Designing a nanobody against a DUF3263 protein

The target is a DUF3263 domain-containing protein from an Acidimicrobiia bacterium. Its site is mostly helical, with aromatic and aliphatic side chains among polar and charged ones.

Target sequence: MLTSLERSLLDFERWWWWLPGPKDRDIQVAFGFGAAHYYRLMRGLLDEPAAFAYDPLTVLRLRRVRERVAGSAARKVGDLR

Starting nanobody, 125 residues: QVQLVETGGGLVQAGGSLRLSCAASGRTFNIRLYAWFRQAPGTEREFVALIWIDGRIRYADSVKGRFVISRDNDKNMAYLQMNSLKSEDTAIYYCGAIAIVTDGSDSDPGGQFYWGQGTQVTVSS

Structure prediction before any mutation:
């Protein structure tokens, strides 16, 4: 079962999808803590079965974003390819 | 812990105006964001407008220049003034808010999302 904060993090991701940003400032205004802390919490949350059960579409979207970011980092290392 | 109640929906002629209100109530709280979303039958929920506690405002392109969002922090109210209404504006309008509850334990980290039940806006031509 997700905590109230964990549900709020997923709800924010769901509705921020529709919002123009910038995300890091919006996170700080919304949650009262910094974006780095938010992303650490999200990284741990994203692989939890309860997160997928709560909002599968948001979790799947965020996993694809994580995949793209990891691919982009690998591409930057191999940018001379 | 925070309740949002939308009012001001109804039937209006195309070209007309309507003002939606969103009243926040409950324990001691601070609203960081008010937002309006809308959903017509057979469509996905769509962003309309938002206003942050620091005064930043954003509108969807489809309503820009016609809708005006505002907030009154002393009254815990948000408003959506809708002008030059079109049939495409017909939808259920939802008020959403991000709040920090300031009356209670330090274990409330903030960032809780609250939604109203929605109010119907119907624009006839």
């Amino acid at each position: 079962m997700l905590t109230s904060l964990e549900r709020s993090l997923l709800d924010f991701e769901r509705w921020w999808w529709w919002l123009p940003g910038p995300k890091d400032r919006d996170i700080q205004v919304a949650f009262g803590f910094g974006a780095a802390h938010y992303y650490r919490l999200m990284r741990g949350l994203l692989d939890e079965p309860a997160a997928f059960a709560y909002d599968p579409l948001t979790v799947l979207r965020l996993r694809r974003v994580r995949e793209r970011v990891a691919g982009s980092a690998a591409r930057k290392v191999g940018d001379l390819r | 812990q925070v309740q949002l109640v939308e009012t001001g929906g109804g039937l209006v002629q195309a070209g007309g105006s309507l003002r939606l209100s969103c009243a926040a109530s409950g324990r001691t709280f601070n609203i960081r964001l008010y937002a309006w979303f809308r959903q017509a039958p057979g469509t996905e929920r769509e962003f309309v407008a938002l206003i942050w506690i620091d005064g930043r405002i954003r509108y969807a392109d489809s309503v820009k220049g016609r809708f005006v969002i505002s907030r009154d922090n002393d009254k815990n109210m948000a408003y959506l003034q809708m002008n030059s209404l079109k049939s495409e504006d017909t939808a259920i309008y939802y008020c959403g808010a991000i709040a920090i509850v300031t009356d209670g334990s330090d274990s409330d980290p903030g960032g809780q999302f609250y939604w109203g039940q929605g109010t119907q806006v119907t624009v006839s031509s």

Numbering runs sequentially along each chain, without antibody conventions. Structures and binding outcomes alike are computed predictions, not measurements. Each design is made from, and compared with, the best so far, called the baseline. Every swap is in the binder.

Can you tell whether p.Ile98Leu improves or worsens binding? It is predicted to worsen it. In the baseline, Ile98 of CDR3 rests against the target's Phe12 and Ala30, but with leucine no reliable pose emerges. The two side chains are equally large and similarly oily, so where the branch falls may matter here. Ile98 stays.

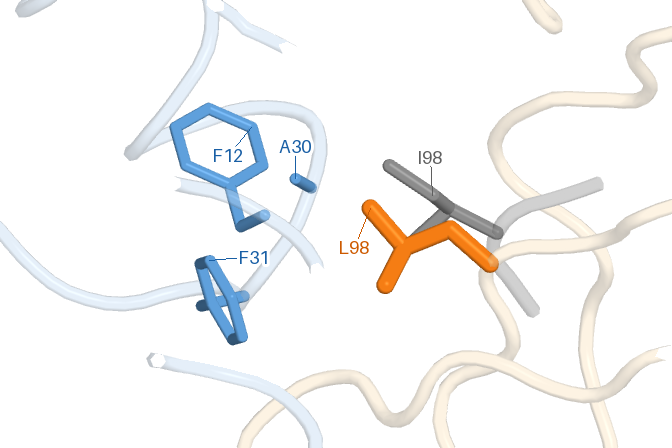
The binder's p.Ile98Leu near target Phe12, Ala30 and Phe31, with the old side chain gray, the new one orange and target residues blue. Each close-up shows one of several predicted models, with close polar atoms joined by dashes; a bond that most other predictions lack is treated as absent in the text.

Does p.Arg58His/p.Phe113Met weaken binding? No, it is predicted to strengthen it. In CDR2, Arg58 lies against target Pro20 and hydrogen-bonds to the Gly21 backbone, whereas histidine covers Leu19 and Pro20. In CDR3, Phe113 meets target Asp11, Phe12 and Trp15; methionine gives up Phe12 but reaches Ser8, adding a backbone hydrogen bond there. Its flexibility may suit this helix, though neither swap can be credited alone. Both enter the baseline.

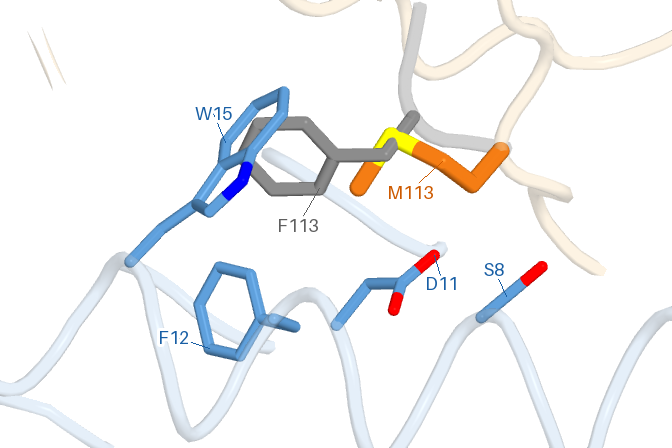
The binder's p.Phe113Met with target Ser8, Asp11, Phe12 and Trp15.

Is binding enhanced by p.Gly111Tyr? No, predicted binding is greatly diminished. Gly111 in CDR3 forms a backbone-to-backbone hydrogen bond with target Phe31, and the tyrosine design has no dependable placement. Such a close approach probably leaves little room for a ring. Glycine is kept.

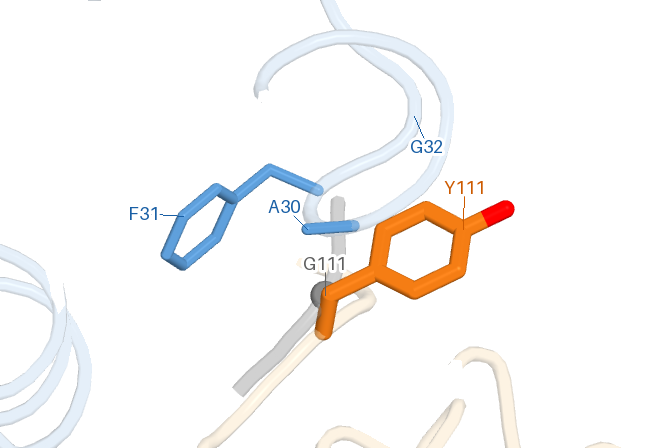
The binder's p.Gly111Tyr with target Ala30, Phe31 and Gly32.

Does p.Arg32Val/p.Leu33Tyr make the binder hold the target better? No, it is expected to bind far worse. In CDR1, Arg32 hydrogen-bonds to the backbone of target Val29 and leans on Val29 and Ala30, while Leu33 touches Trp15. After the swaps, the pose is uncertain. Valine cannot supply that side-chain hydrogen bond, but tyrosine could also be responsible. Neither is kept.

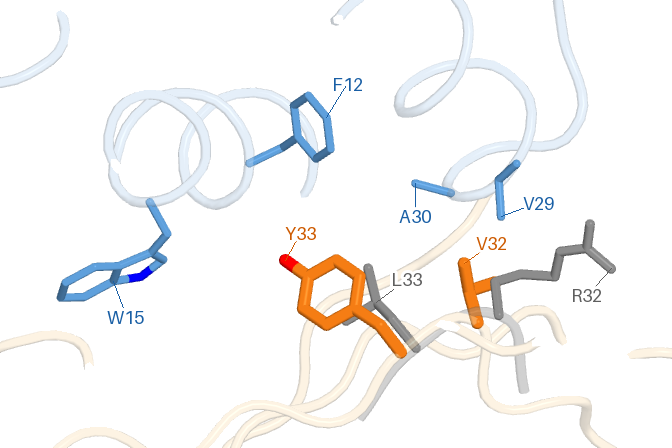
The binder's p.Arg32Val/p.Leu33Tyr with target Phe12, Trp15, Val29 and Ala30.

Does p.Asn30Ser/p.His58Phe improve or worsen binding? Neither; it looks neutral in the prediction. Position 30 in CDR1 makes no lasting target contact as either residue. Phe58 covers target Leu19 and Pro20 just as histidine does, suggesting that either ring serves. Contacts around target Trp15 reshuffle, and the baseline stands.

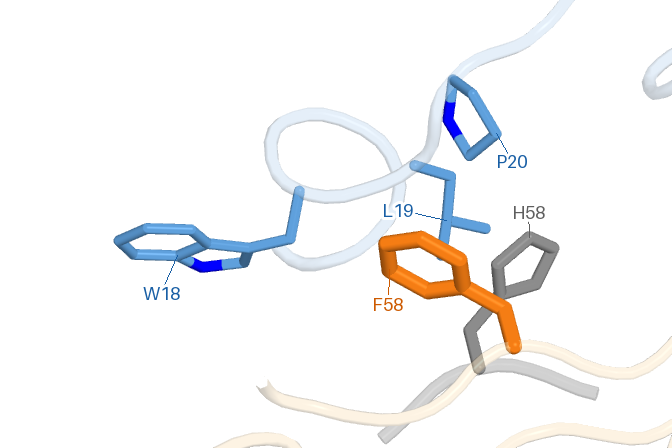
The binder's p.His58Phe with target Trp18, Leu19 and Pro20.

Does p.Leu50Ala weaken binding? No, modelled binding looks about the same. Leu50 in CDR2 sits against target Trp15, while the shorter alanine only grazes Leu19. The binder's framework residues Arg45 and Phe47 pick up contacts with Trp15 and Leu19, respectively, which may compensate. The baseline retains leucine.

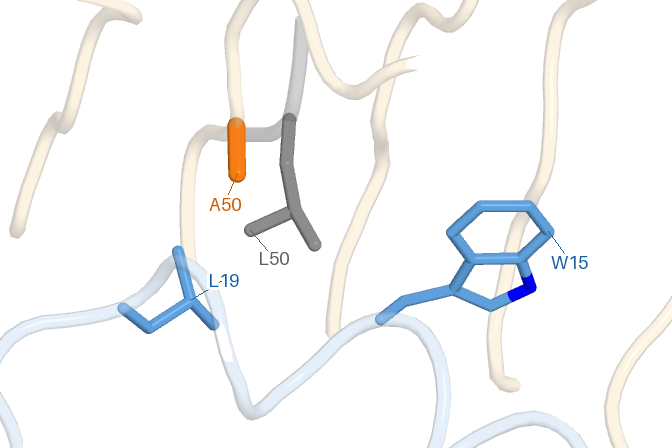
The binder's p.Leu50Ala with target Trp15 and Leu19.

Is binding enhanced by p.Gln112Val? Yes, the prediction has it enhanced. Gln112 in CDR3 only brushes target Ser4 and Ser8, whereas valine settles against Ser4. A compact, branched side chain may fit this helix surface better than a long, mobile amide, even though serine is polar. Val112 joins the baseline.

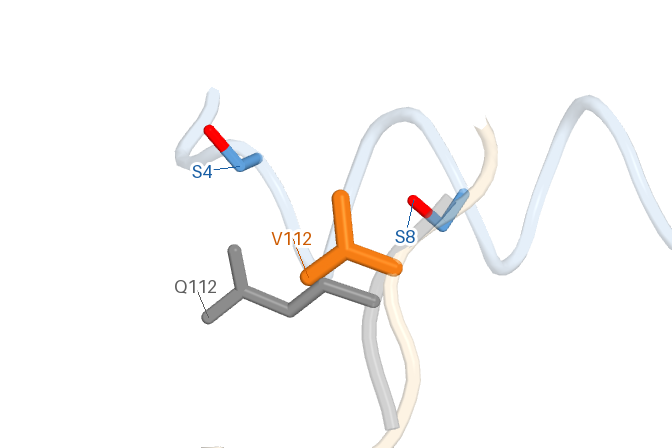
The binder's p.Gln112Val with target Ser4 and Ser8.

Does p.Arg32Ile/p.Gly111Leu make the binder hold on better? No, computed binding is far worse, and no trustworthy pose is found. In the baseline, Arg32 bonds to the backbone of target Val29, and Gly111 to that of Phe31. Isoleucine cannot make the first bond and leucine may crowd the second, but their effects cannot be separated. Both are dropped.

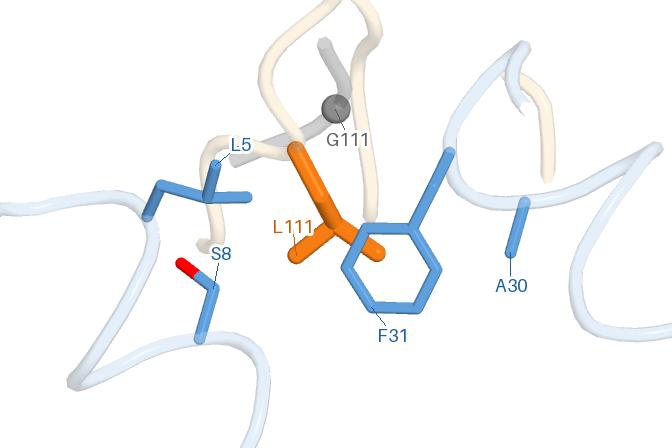
The binder's p.Gly111Leu, with the variant laid onto the earlier design's pose, beside target Leu5, Ser8, Ala30 and Phe31.

Can you tell whether p.Arg56Ser improves or worsens binding? It is predicted to worsen it greatly. Arg56 in CDR2 forms a salt bridge with target Asp26 and lies against Arg25, despite their like charges. Serine scarcely reaches Arg25 and loses the bridge. The binder's Asp54 now pairs with Arg25, but its Glu44 parts from target Arg14. The Asp26 bridge seems worth the nearby repulsion, and Arg56 stays.

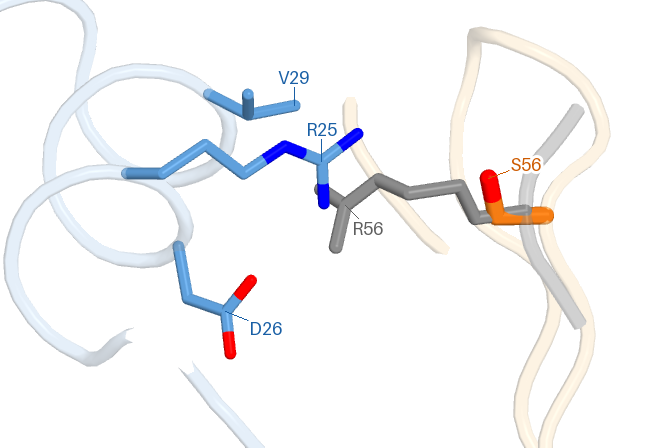
The binder's p.Arg56Ser with target Arg25, Asp26 and Val29.

Does p.Ile100Leu weaken binding? Yes, in the model it does. Ile100 in CDR3 just skims target Phe31 and Gly32, and leucine makes fuller contact with Phe31. That looks like a gain, so the local contacts do not explain the result, though the salt bridge from the binder's Glu44 to target Arg14 is lost. Isoleucine remains.

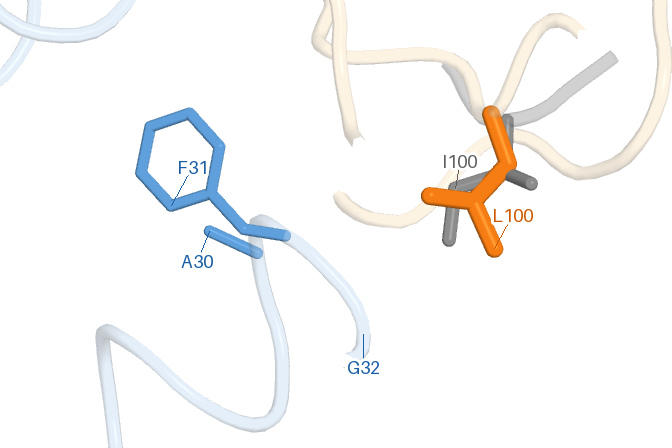
The binder's p.Ile100Leu with target Ala30, Phe31 and Gly32.

Is binding enhanced by p.Gly111Gln? No, predicted binding is diminished. The backbone hydrogen bond from position 111 to target Phe31 disappears, and glutamine only grazes Ser4, Leu5 and Ser8. The binder's neighboring Val112 also leaves Ser4. Together with the tyrosine and leucine designs, this suggests that the loop needs glycine's small size or backbone freedom. The baseline is unchanged.

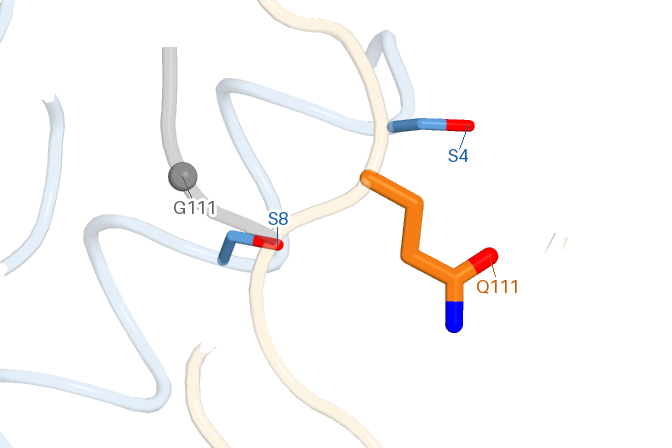
The binder's p.Gly111Gln, with the old binder laid onto the new pose, beside target Ser4 and Ser8.

Does p.Trp52Val make the binder hold the target better? No, it is expected to bind far worse. Trp52 in CDR2 spreads across target Asp26, Val29 and Ala30, while valine reaches only Val29. New polar contacts appear nearby, including a salt bridge from the binder's Asp54 to target Arg25, but they apparently cannot replace the broad ring. Tryptophan is kept.

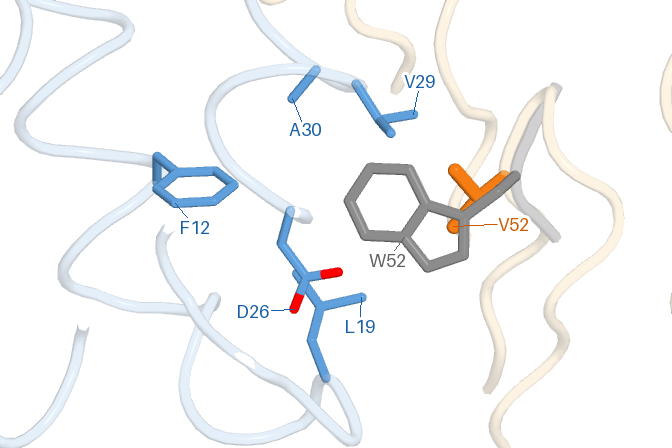
The binder's p.Trp52Val with target Phe12, Leu19, Asp26, Val29 and Ala30.

Does p.Asp54Ser/p.Val112Asn improve or worsen binding? It worsens predicted binding by a wide margin. Asp54 in CDR2 only brushes target Val29, and serine makes no steady contact. Asn112 keeps valine's contact with target Ser4 and adds a hydrogen bond to the Leu5 backbone. These contacts do not explain the drop, and either swap could cause it. Neither carries forward.

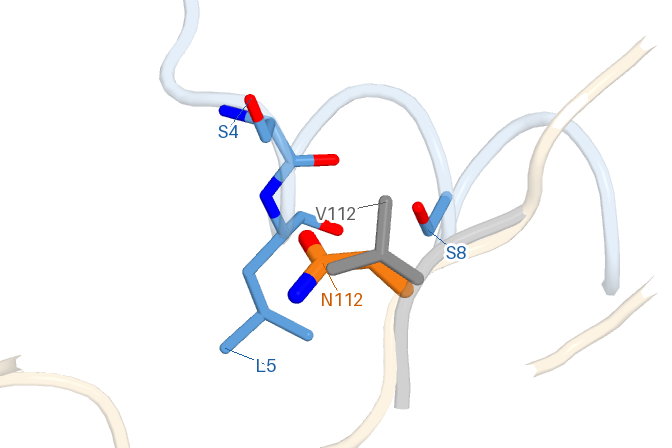
The binder's p.Val112Asn with target Ser4, Leu5 and Ser8.

Does p.Leu33Phe weaken binding? No, it is predicted to strengthen it. In this baseline, Leu33 of CDR1 touches target Trp16. Phenylalanine instead lies against Ala30, and the binder's Ile98 gains contact with target Phe31. The ring may fill out this nonpolar patch, enough to outweigh losing the bridge between binder Glu44 and target Arg14. Phe33 enters the baseline.

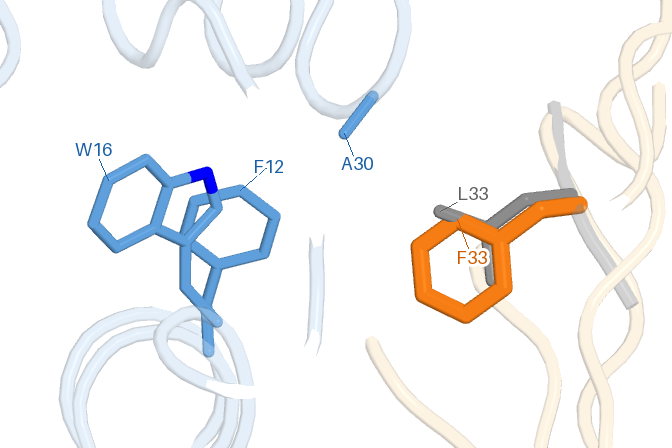
The binder's p.Leu33Phe with target Phe12, Trp16 and Ala30.

Is binding enhanced by p.Phe33Leu/p.Ser105Asp? No, modelled binding is diminished. Back as leucine, position 33 hardly reaches target Ala30, while position 105 in CDR3 has no stable target contact as serine or aspartate. Losing the ring is the likelier cause, given the previous design, although the added charge may contribute. The baseline keeps Phe33 and Ser105.

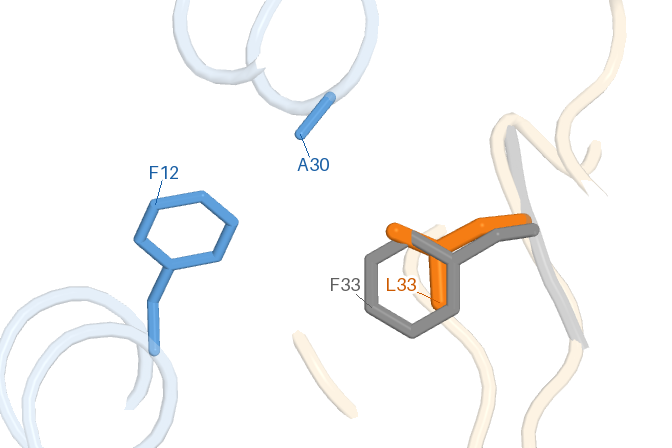
The binder's p.Phe33Leu with target Phe12 and Ala30.

Does p.Pro109Ser make the binder hold on better? No, predicted binding stays about the same. Pro109 in CDR3 rests against target Leu5, and serine gives up that contact without finding another. This nonpolar contact therefore seems to contribute little. Proline is retained.

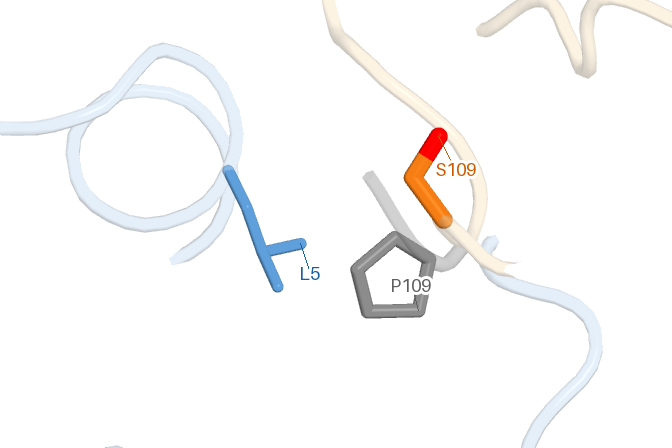
The binder's p.Pro109Ser with target Leu5.

The best design overall is p.Leu33Phe/p.Arg58His/p.Gln112Val/p.Phe113Met. It is predicted to bind far better than the start, with moderate confidence in the modelled interface.

Final sequence: QVQLVETGGGLVQAGGSLRLSCAASGRTFNIRFYAWFRQAPGTEREFVALIWIDGRIHYADSVKGRFVISRDNDKNMAYLQMNSLKSEDTAIYYCGAIAIVTDGSDSDPGGVMYWGQGTQVTVSS

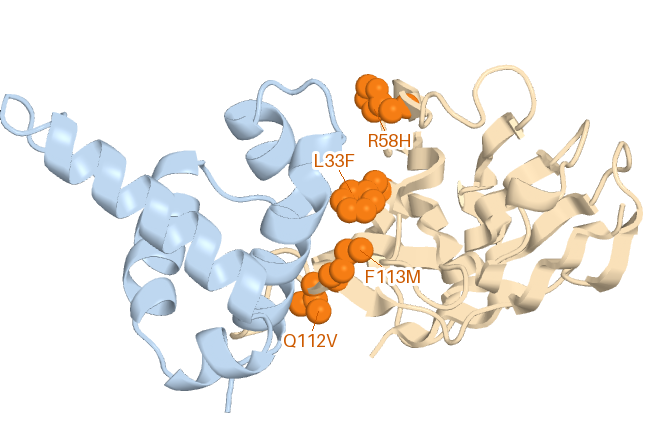
The whole final complex, with the target pale blue, the binder pale orange and side chains that differ from the start as orange spheres.

The predictions favor a binder that covers the target's Asp26 to Phe31 stretch closely. That calls for a broad tryptophan at binder position 52, phenylalanine at 33, isoleucine at 98, an arginine at 56 to pair with Asp26, and glycine at 111 to meet the Phe31 backbone. Arg32, which bonds to the target's Val29 backbone, also looks worth keeping, though it is only ever swapped alongside another residue.

Along the target's Ser4 and Ser8, the predictions favor a compact valine at binder position 112. Methionine at 113 and histidine at 58 help as a pair, with the ring over target Leu19 and Pro20. The binder's framework residues Phe37, Arg45, Phe47 and Trp115 cover the target's Trp15, Trp18 and Leu19, but their importance is untested. Binder positions 50 and 109 appear to tolerate smaller side chains.

The predictions argue against adding a side chain at binder position 111, trimming 52 or 56, or treating leucine as interchangeable with isoleucine at 98 or 100. They also caution against judging a swap by a new hydrogen bond or salt bridge, since several designs gain one and still lose predicted binding.